A glutamine on a loop, just ahead of a helix that begins with proline, is the landmark of this site on an HTH arsR-type domain-containing protein from Methylobacteriaceae. The binder set against it is a helical minibinder of 63 residues.

Target sequence: MGPGTDEANAARIADLLKVAANPNRLRILYLLAEGECAVSEVEQRLGIRQPTLSQQLGELRNAEVVATRREHKVVFYSLSDPRMRALLEALDDILIAERPRRAPSRSPEARVRALGQAAQFAKVGDEP

Starting binder: SATAEERAENRAYLRELQRKYREVKARAEESGSEKDAQDLDWLEDIMANQYAYLKAMEEEAAQ

Predicted starting complex, target first:
Amino acid sequence: MGPGTDEANAARIADLLKVAANPNRLRILYLLAEGECAVSEVEQRLGIRQPTLSQQLGELRNAEVVATRREHKVVFYSLSDPRMRALLEALDDILIAERPRRAPSRSPEARVRALGQAAQFAKVGDEP
Amino acid sequence: SATAEERAENRAYLRELQRKYREVKARAEESGSEKDAQDLDWLEDIMANQYAYLKAMEEEAAQ
């Protein structure tokens, strides 16, 4: 029987998913995966208004997926749960890698690749 | 700018944080727990941030 069919493992996985299953918490988690931030930096970068921002940070701290450290009078938040980090990476890999190519991408890399393919075609066949 | 309801919500949250701070502080004085000391540090930061945020909202509304 695989680990995901075990009742205790399924409960642990579901709890982890519930932590991430809020758009504001998800945005905060992705930001903290890039590096630690003070509350003011999170507010500035994400535009989440108070009291929602502090409430969501509190929920993440209480769930032990973020840790805090104090330096002088400032508290910094960091992503501390390796399971959450792995989940965020897997979500990026799944959602971005499996996105249909029919829709135009706003990713700079996708635009550069599309332009490169057109230039390659022109170079091969249609040079006057 | 913030509405009156948003300011009231932020005041209520600050009061909730202050109440929680008093509860943890009383427990920390009794226990000496390092976890409680860390929780107090965190609550002090959040309360200070909420206070400054609410003050800015109230000053903007008074303009």
């Amino acid at each position: 029987m695989g680990p995901g069919t075990d009742e205790a493992n399924a409960a642990r996985i579901a709890d982890l998913l519930k932590v991430a299953a809020n758009p504001n918490r998800l945005r905060i988690l992705y930001l903290l995966a890039e590096g630690e931030c003070a509350v003011s930096e999170v507010e500035q970068r994400l535009g989440i208004r108070q009291p929602t921002l502090s409430q969501q940070l509190g929920e993440l701290r209480n769930a032990e997926v973020v840790a805090t450290r104090r330096e002088h009078k400032v508290v910094f938040y960091s992503l501390s749960d390796p399971r959450m980090r792995a989940l965020l990476e897997a979500l990026d890999d799944i959602l971005i890698a499996e996105r249909p190519r029919r829709a135009p991408s706003r990713s700079p890399e996708a635009r550069v690749r599309a332009l490169g393919q057109a230039a390659q075609f022109a170079k091969v066949g249609d040079e006057p | 700018s913030a509405t009156a309801e948003e300011r009231a919500e932020n005041r209520a949250y600050l009061r909730e944080l202050q109440r929680k701070y008093r509860e943890v502080k009383a427990r920390a004085e009794e226990s000496g727990s390092e976890k409680d000391a860390q929780d107090l540090d965190w609550l002090e930061d959040i309360m200070a941030n909420q206070y400054a945020y609410l003050k800015a909202m109230e000053e903007e509304a008074a303009q």

Every structure and outcome here is computed, reflecting a model's assessment of the interface and no laboratory measurement.

At the start, the binder's first helix lies against target R49, Q50, P51, S54 and Q55. Its second helix meets target G58, R61, R70, V75 and Y77, and also reaches target Q50. Each variant is made from the best design so far, the incumbent, and compared with it. Edits always name binder residues.

## Variant 1: D41W

D41W leaves predicted affinity about the same. On the second helix, the aspartate forms a salt bridge with target R70, whereas tryptophan rests against target T68, R69, R70 and V75. The added surface may simply offset the lost charge pair. The edit is not kept.

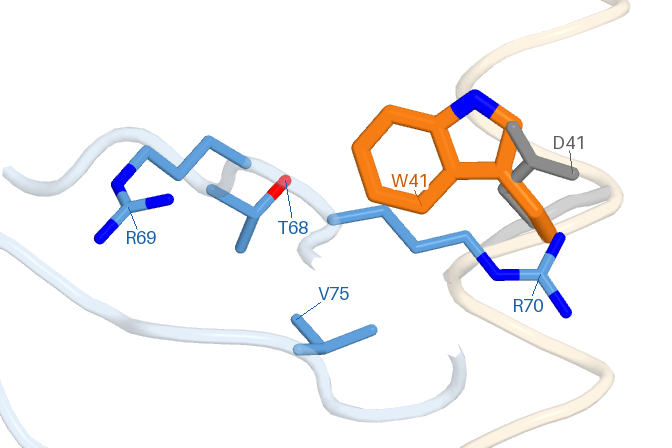
D41W near target T68, R69, R70 and V75, with the old side chain gray, the new one orange and target residues blue. These views use one predicted model apiece and draw its polar contacts as dashes; the text goes by what most predictions agree on, which may be fewer bonds.

## Variant 2: I46E

I46E is predicted to be harmless but no help. This second-helix isoleucine only grazes target Y77; glutamate makes a hydrogen bond to target S54, and the binder shifts on the target. The bond perhaps just repays the cost of drawing a charged group out of water. The incumbent stays.

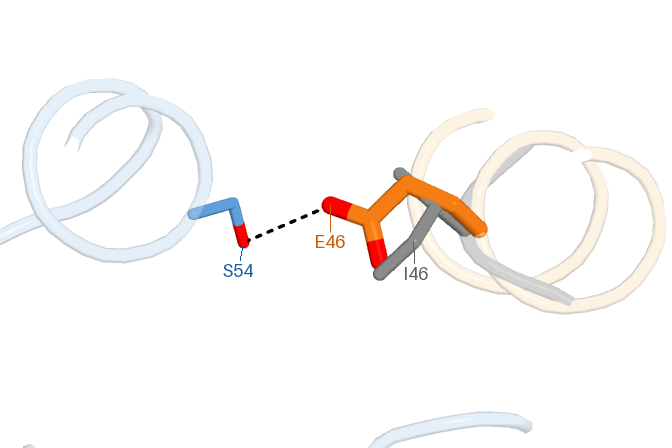
I46E beside target S54, with the old binder laid onto the new pose.

## Variant 3: N10R

With N10R, the design is predicted to bind far worse. On the first helix, binder N10 hydrogen-bonds to the backbone of target Q50 and nestles against target Q50 and P51. The arginine variant cannot be placed reliably, so its contacts are unknown. A long cation may fit poorly so near the loop and target R49. Asparagine is retained.

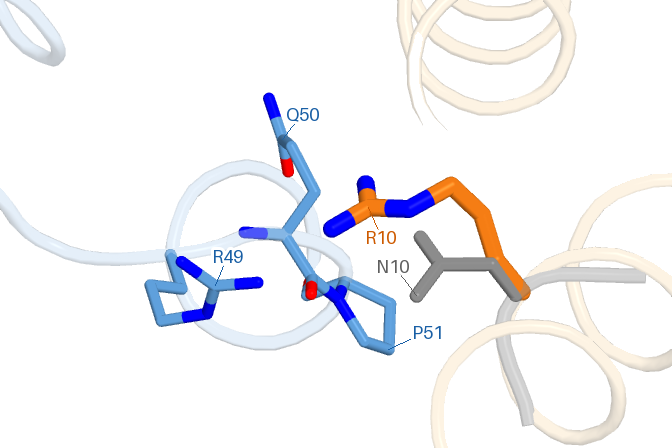
N10R laid onto the earlier design's pose, near target R49, Q50 and P51.

## Variant 4: Y53H

Predicted affinity is lower for Y53H. The tyrosine, late in the second helix, lies against target Q50, and with histidine the binder's position becomes uncertain. A smaller, more polar ring plausibly covers the glutamine less well. Tyrosine stays.

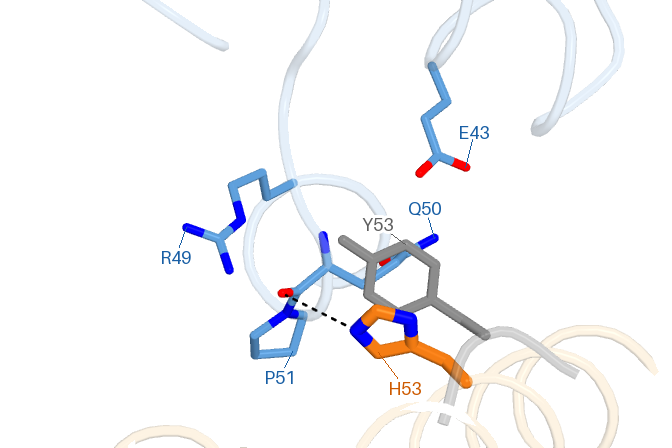
Y53H with target E43, R49, Q50 and P51.

## Variant 5: E9V

E9V is predicted to bind about as well as the incumbent. Either side chain at this first-helix position touches target P51, although binder N10 loses its own contact with that proline. The charge seems dispensable here, but the edit is not adopted.

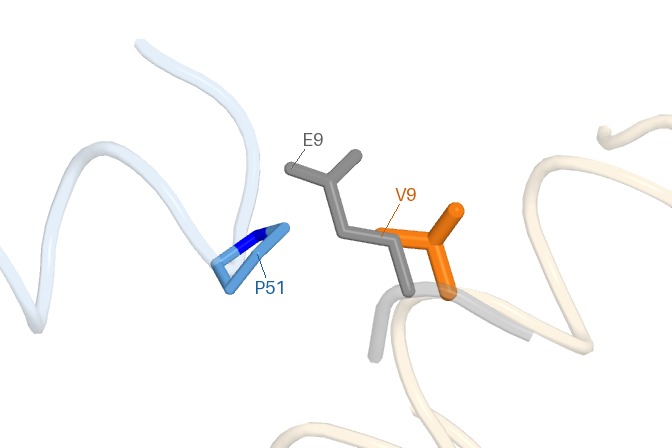
E9V next to target P51.

## Variant 6: N49Y

N49Y is predicted to be helpful. From the second helix, asparagine scarcely reaches target V39, while tyrosine settles against target V39 and Q50. The binder's own Q50 also gains a hydrogen bond to target Q50. The ring likely fills space that the short amide leaves open, giving the valine a nonpolar partner. This variant becomes the incumbent.

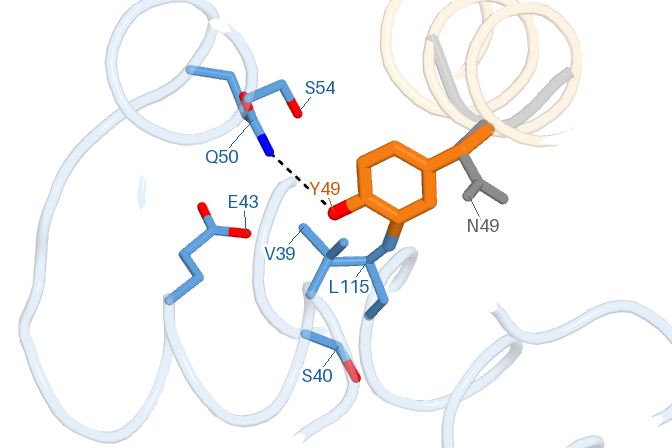
N49Y among target V39, S40, E43, Q50 and S54, with the old binder laid onto the new pose.

## Variant 7: A2D

A2D makes no real difference to predicted affinity. In the binder's N-terminal loop, alanine has no lasting contact with the target, and aspartate merely brushes target R49 as the binder shifts. Opposite charges probably gain little from so loose an encounter. The edit is dropped.

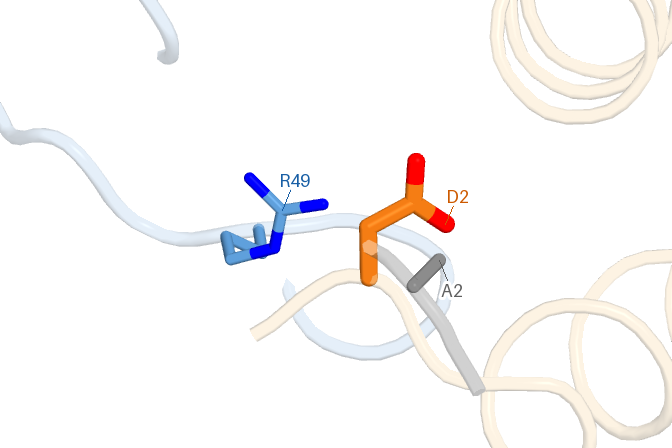
A2D near target R49, with the old binder laid onto the new pose.

## Variant 8: Q50N

The Q50N variant is predicted to bind better. The binder's second-helix glutamine hydrogen-bonds to target Q50 and S54. Asparagine, a methylene shorter, keeps the bond to S54 and leans against target Q50 instead. The shorter amide may fit more comfortably, a reminder that more hydrogen bonds need not mean a better interface. Q50N is carried forward.

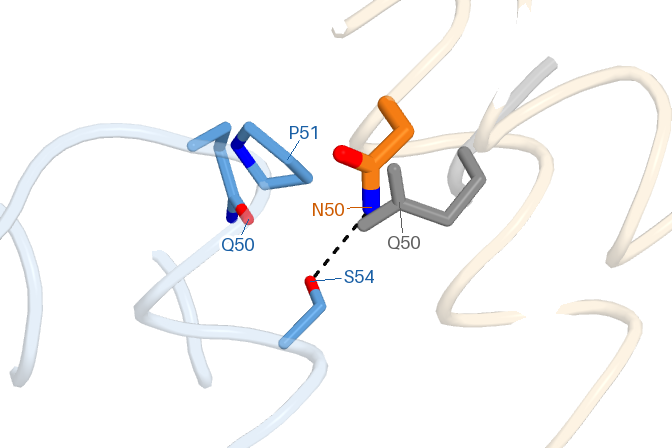
Q50N with target Q50, P51 and S54.

## Variant 9: Y13E

Y13E is predicted to be harmful. The first-helix tyrosine spans target P51, S54 and Q55. Glutamate still touches P51 and Q55 and hydrogen-bonds to the latter, but loses S54. Elsewhere, binder I46 gains contact with target V39, and binder N50 a hydrogen bond to target Q50. These additions apparently cannot replace a broad ring against the target helix, and the incumbent stands.

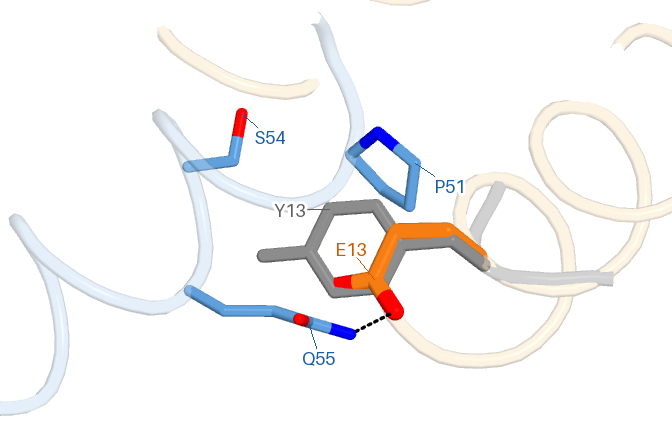
Y13E against target P51, S54 and Q55.

## Variant 10: Y13F and D45G

Together, Y13F and D45G give higher predicted affinity. Phenylalanine covers target P51, S54 and Q55 as tyrosine does. On the second helix, binder D45 rests on target V75 and hydrogen-bonds to its backbone, whereas glycine only skims target R70, K73 and V75.

The neighbours rearrange: binder D41 gains a backbone hydrogen bond to target R70, binder W42 trades packing against target Y77 for T68, and binder I46 trades target S54 for V75. Removing a side chain may let the helix settle against the target's strands, though neither edit can be credited alone. Both are carried forward.

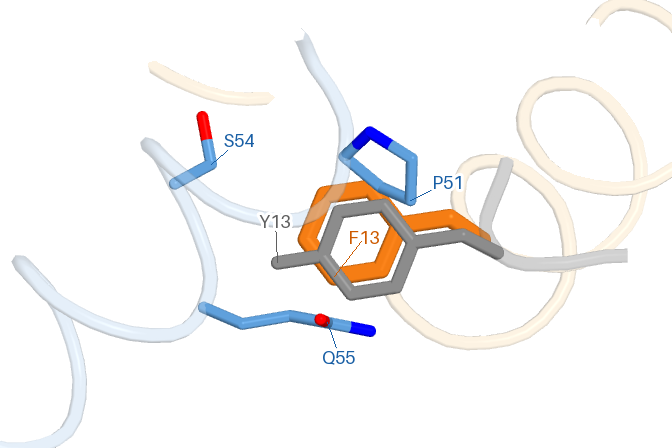
Y13F against target P51, S54 and Q55.

## Variant 11: G45Y

G45Y lowers predicted affinity. Where glycine hardly meets the target, tyrosine presses against target V39, V74 and V75. However, binder D41 loses its backbone hydrogen bond and packing with target R70, and binder W42 loses target T68. The ring seems to act as a wedge, making contacts at its neighbours' expense. Glycine stays.

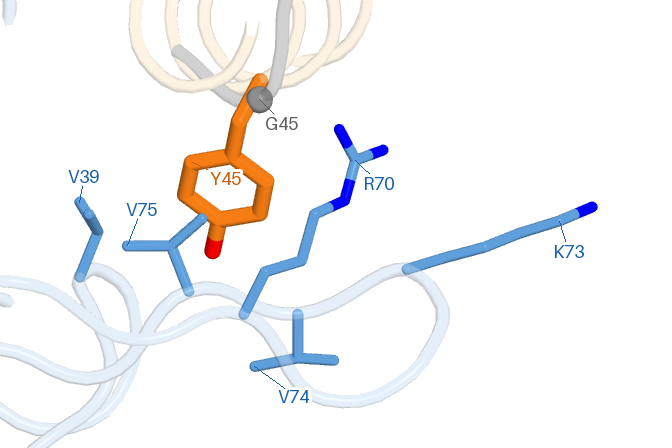
G45Y among target V39, R70, K73, V74 and V75.

## Variant 12: I46V

Predicted affinity is higher with I46V. Isoleucine sits against target V75 and Y77, while the smaller valine only lightly touches these and target S54. The contacts do not explain the gain, though relief of crowding is possible. This is the new incumbent.

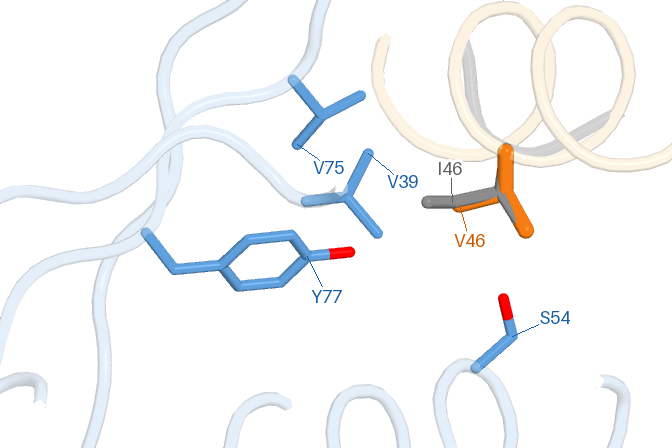
I46V with target V39, S54, V75 and Y77.

## Variant 13: N10Q

N10Q is predicted to be neutral. Asparagine's packing and hydrogen bond to the backbone of target Q50 give way to glancing contact with target Q50 and P51, while binder Y53 gains a hydrogen bond to target E43. The original bond therefore looks replaceable, suggesting that arginine's trouble here lies in its size or charge. The incumbent keeps asparagine.

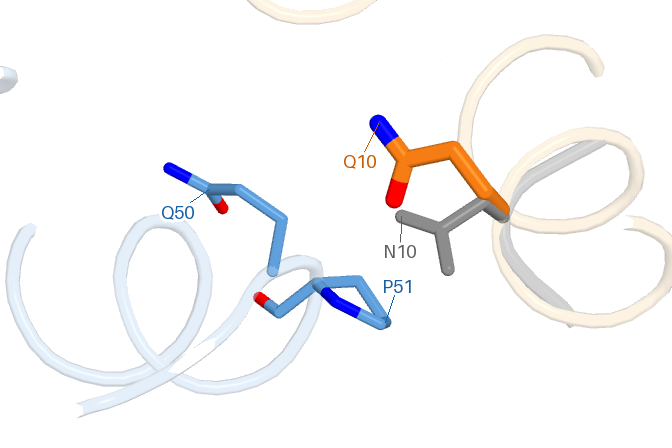
N10Q beside target Q50 and P51.

## Variant 14: A48S and N50G

With A48S and N50G, both on the second helix, predicted affinity is essentially unchanged. Serine, like alanine, just grazes target K73. Glycine gives up asparagine's hydrogen bond to target S54 and makes no stable contact. Meanwhile binder N10 regains target P51, and binder Y53 hydrogen-bonds to target E43. Gains and losses may cancel, but the edits cannot be judged separately. Neither is kept.

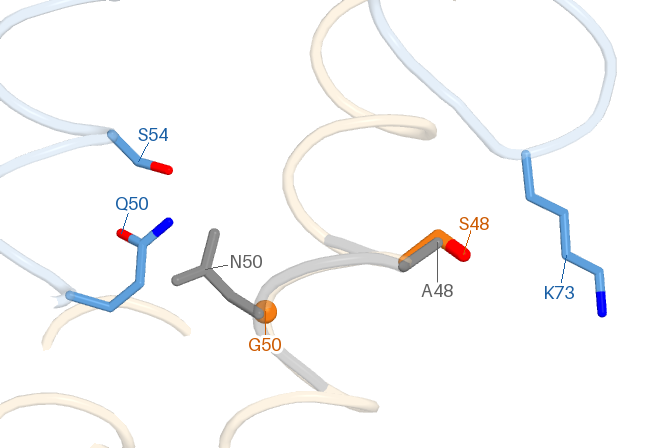
N50G and A48S with target Q50, S54 and K73.

## Variant 15: V46L

The V46L variant is predicted to bind worse. Both side chains make only faint contact with target S54, V75 and Y77, so the contacts offer no explanation. Since valine also outdoes isoleucine, a compact side chain may fit this spot best. Valine remains.

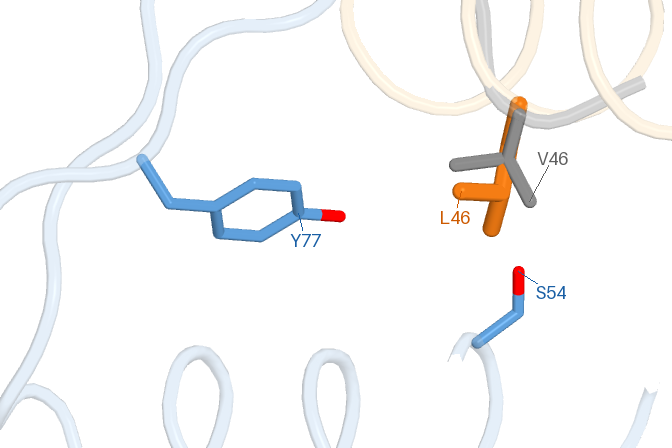
V46L near target S54 and Y77.

## Variant 16: Q38E

Q38E is predicted to be harmless, without any gain. Glutamine and glutamate alike barely reach target R61 from the second helix. The new charge forms no salt bridge, perhaps because binder D39 is better placed to pair with that arginine. The incumbent is unchanged.

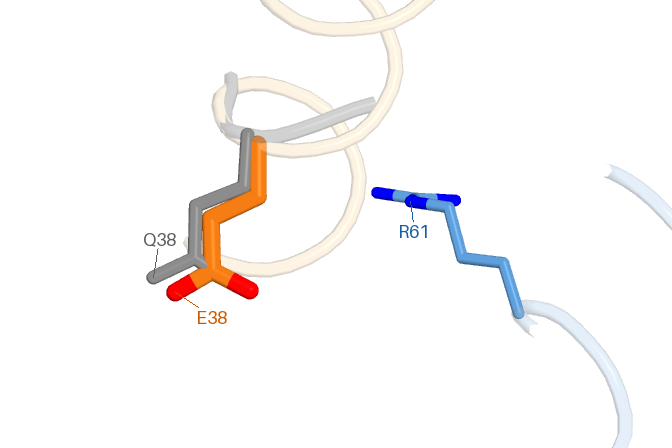
Q38E near target R61, with the old binder laid onto the new pose.

## Variant 17: S31G and G45D

The combination of S31G and G45D is predicted to be harmful. Binder position 31, on the first helix, has no persistent target contact either way. The restored aspartate rests on target V75, and packing returns between binder W42 and target Y77 and between binder N50 and target Q50. Yet binder D41 loses its backbone hydrogen bond to target R70, and W42 loses target T68.

These losses echo G45Y and point toward position 45, although glycine at 31 could also destabilize its helix. Neither edit is adopted.

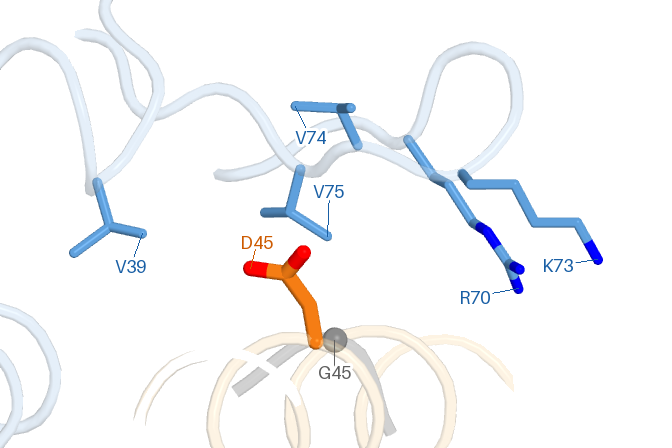
G45D among target V39, R70, K73, V74 and V75.

## What this target wants

The best design is variant 12, which carries Y13F, D45G, I46V, N49Y and Q50N. It is predicted to bind far better than the starting design, and its interface is modelled with confidence.

Final binder: SATAEERAENRAFLRELQRKYREVKARAEESGSEKDAQDLDWLEGVMAYNYAYLKAMEEEAAQ

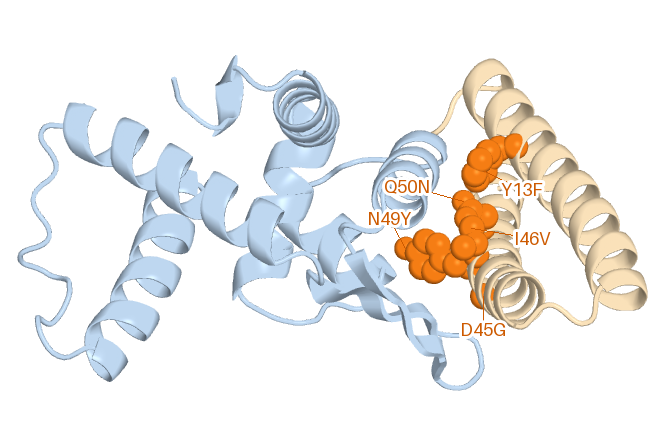
The final complex, with the target pale blue, the binder pale orange and side chains that differ from the start as orange spheres.

The predictions favor aromatic rings around the target's Q50 loop and the helix that follows it. Binder F13 covers target P51, S54 and Q55. Binder Y49 lies against target V39, S40 and Q50 and hydrogen-bonds to E43, while binder Y53 rests on target E43 and Q50 and bonds to the latter's backbone. Short neutral amides suit binder positions 10 and 50, bonding to the target's Q50 backbone and S54 respectively, though neither bond appears indispensable.

Binder W42 sits against target G58, R61 and T68 and hydrogen-bonds to Y77. Acidic binder residues meet the target's arginines: E6 pairs with R49, D39 with R61, and D41 and E44 with R70. Of these binder positions only 41 is varied, and tryptophan does about as well there, so the case for the others rests on the modelled structure.

Facing the target's strands, the predictions favor small residues: valine at binder position 46 and, less cleanly isolated, glycine at 45. They argue against tyrosine and probably aspartate at 45, leucine at 46, glutamate at 13, histidine at 53 and, above all, arginine at 10.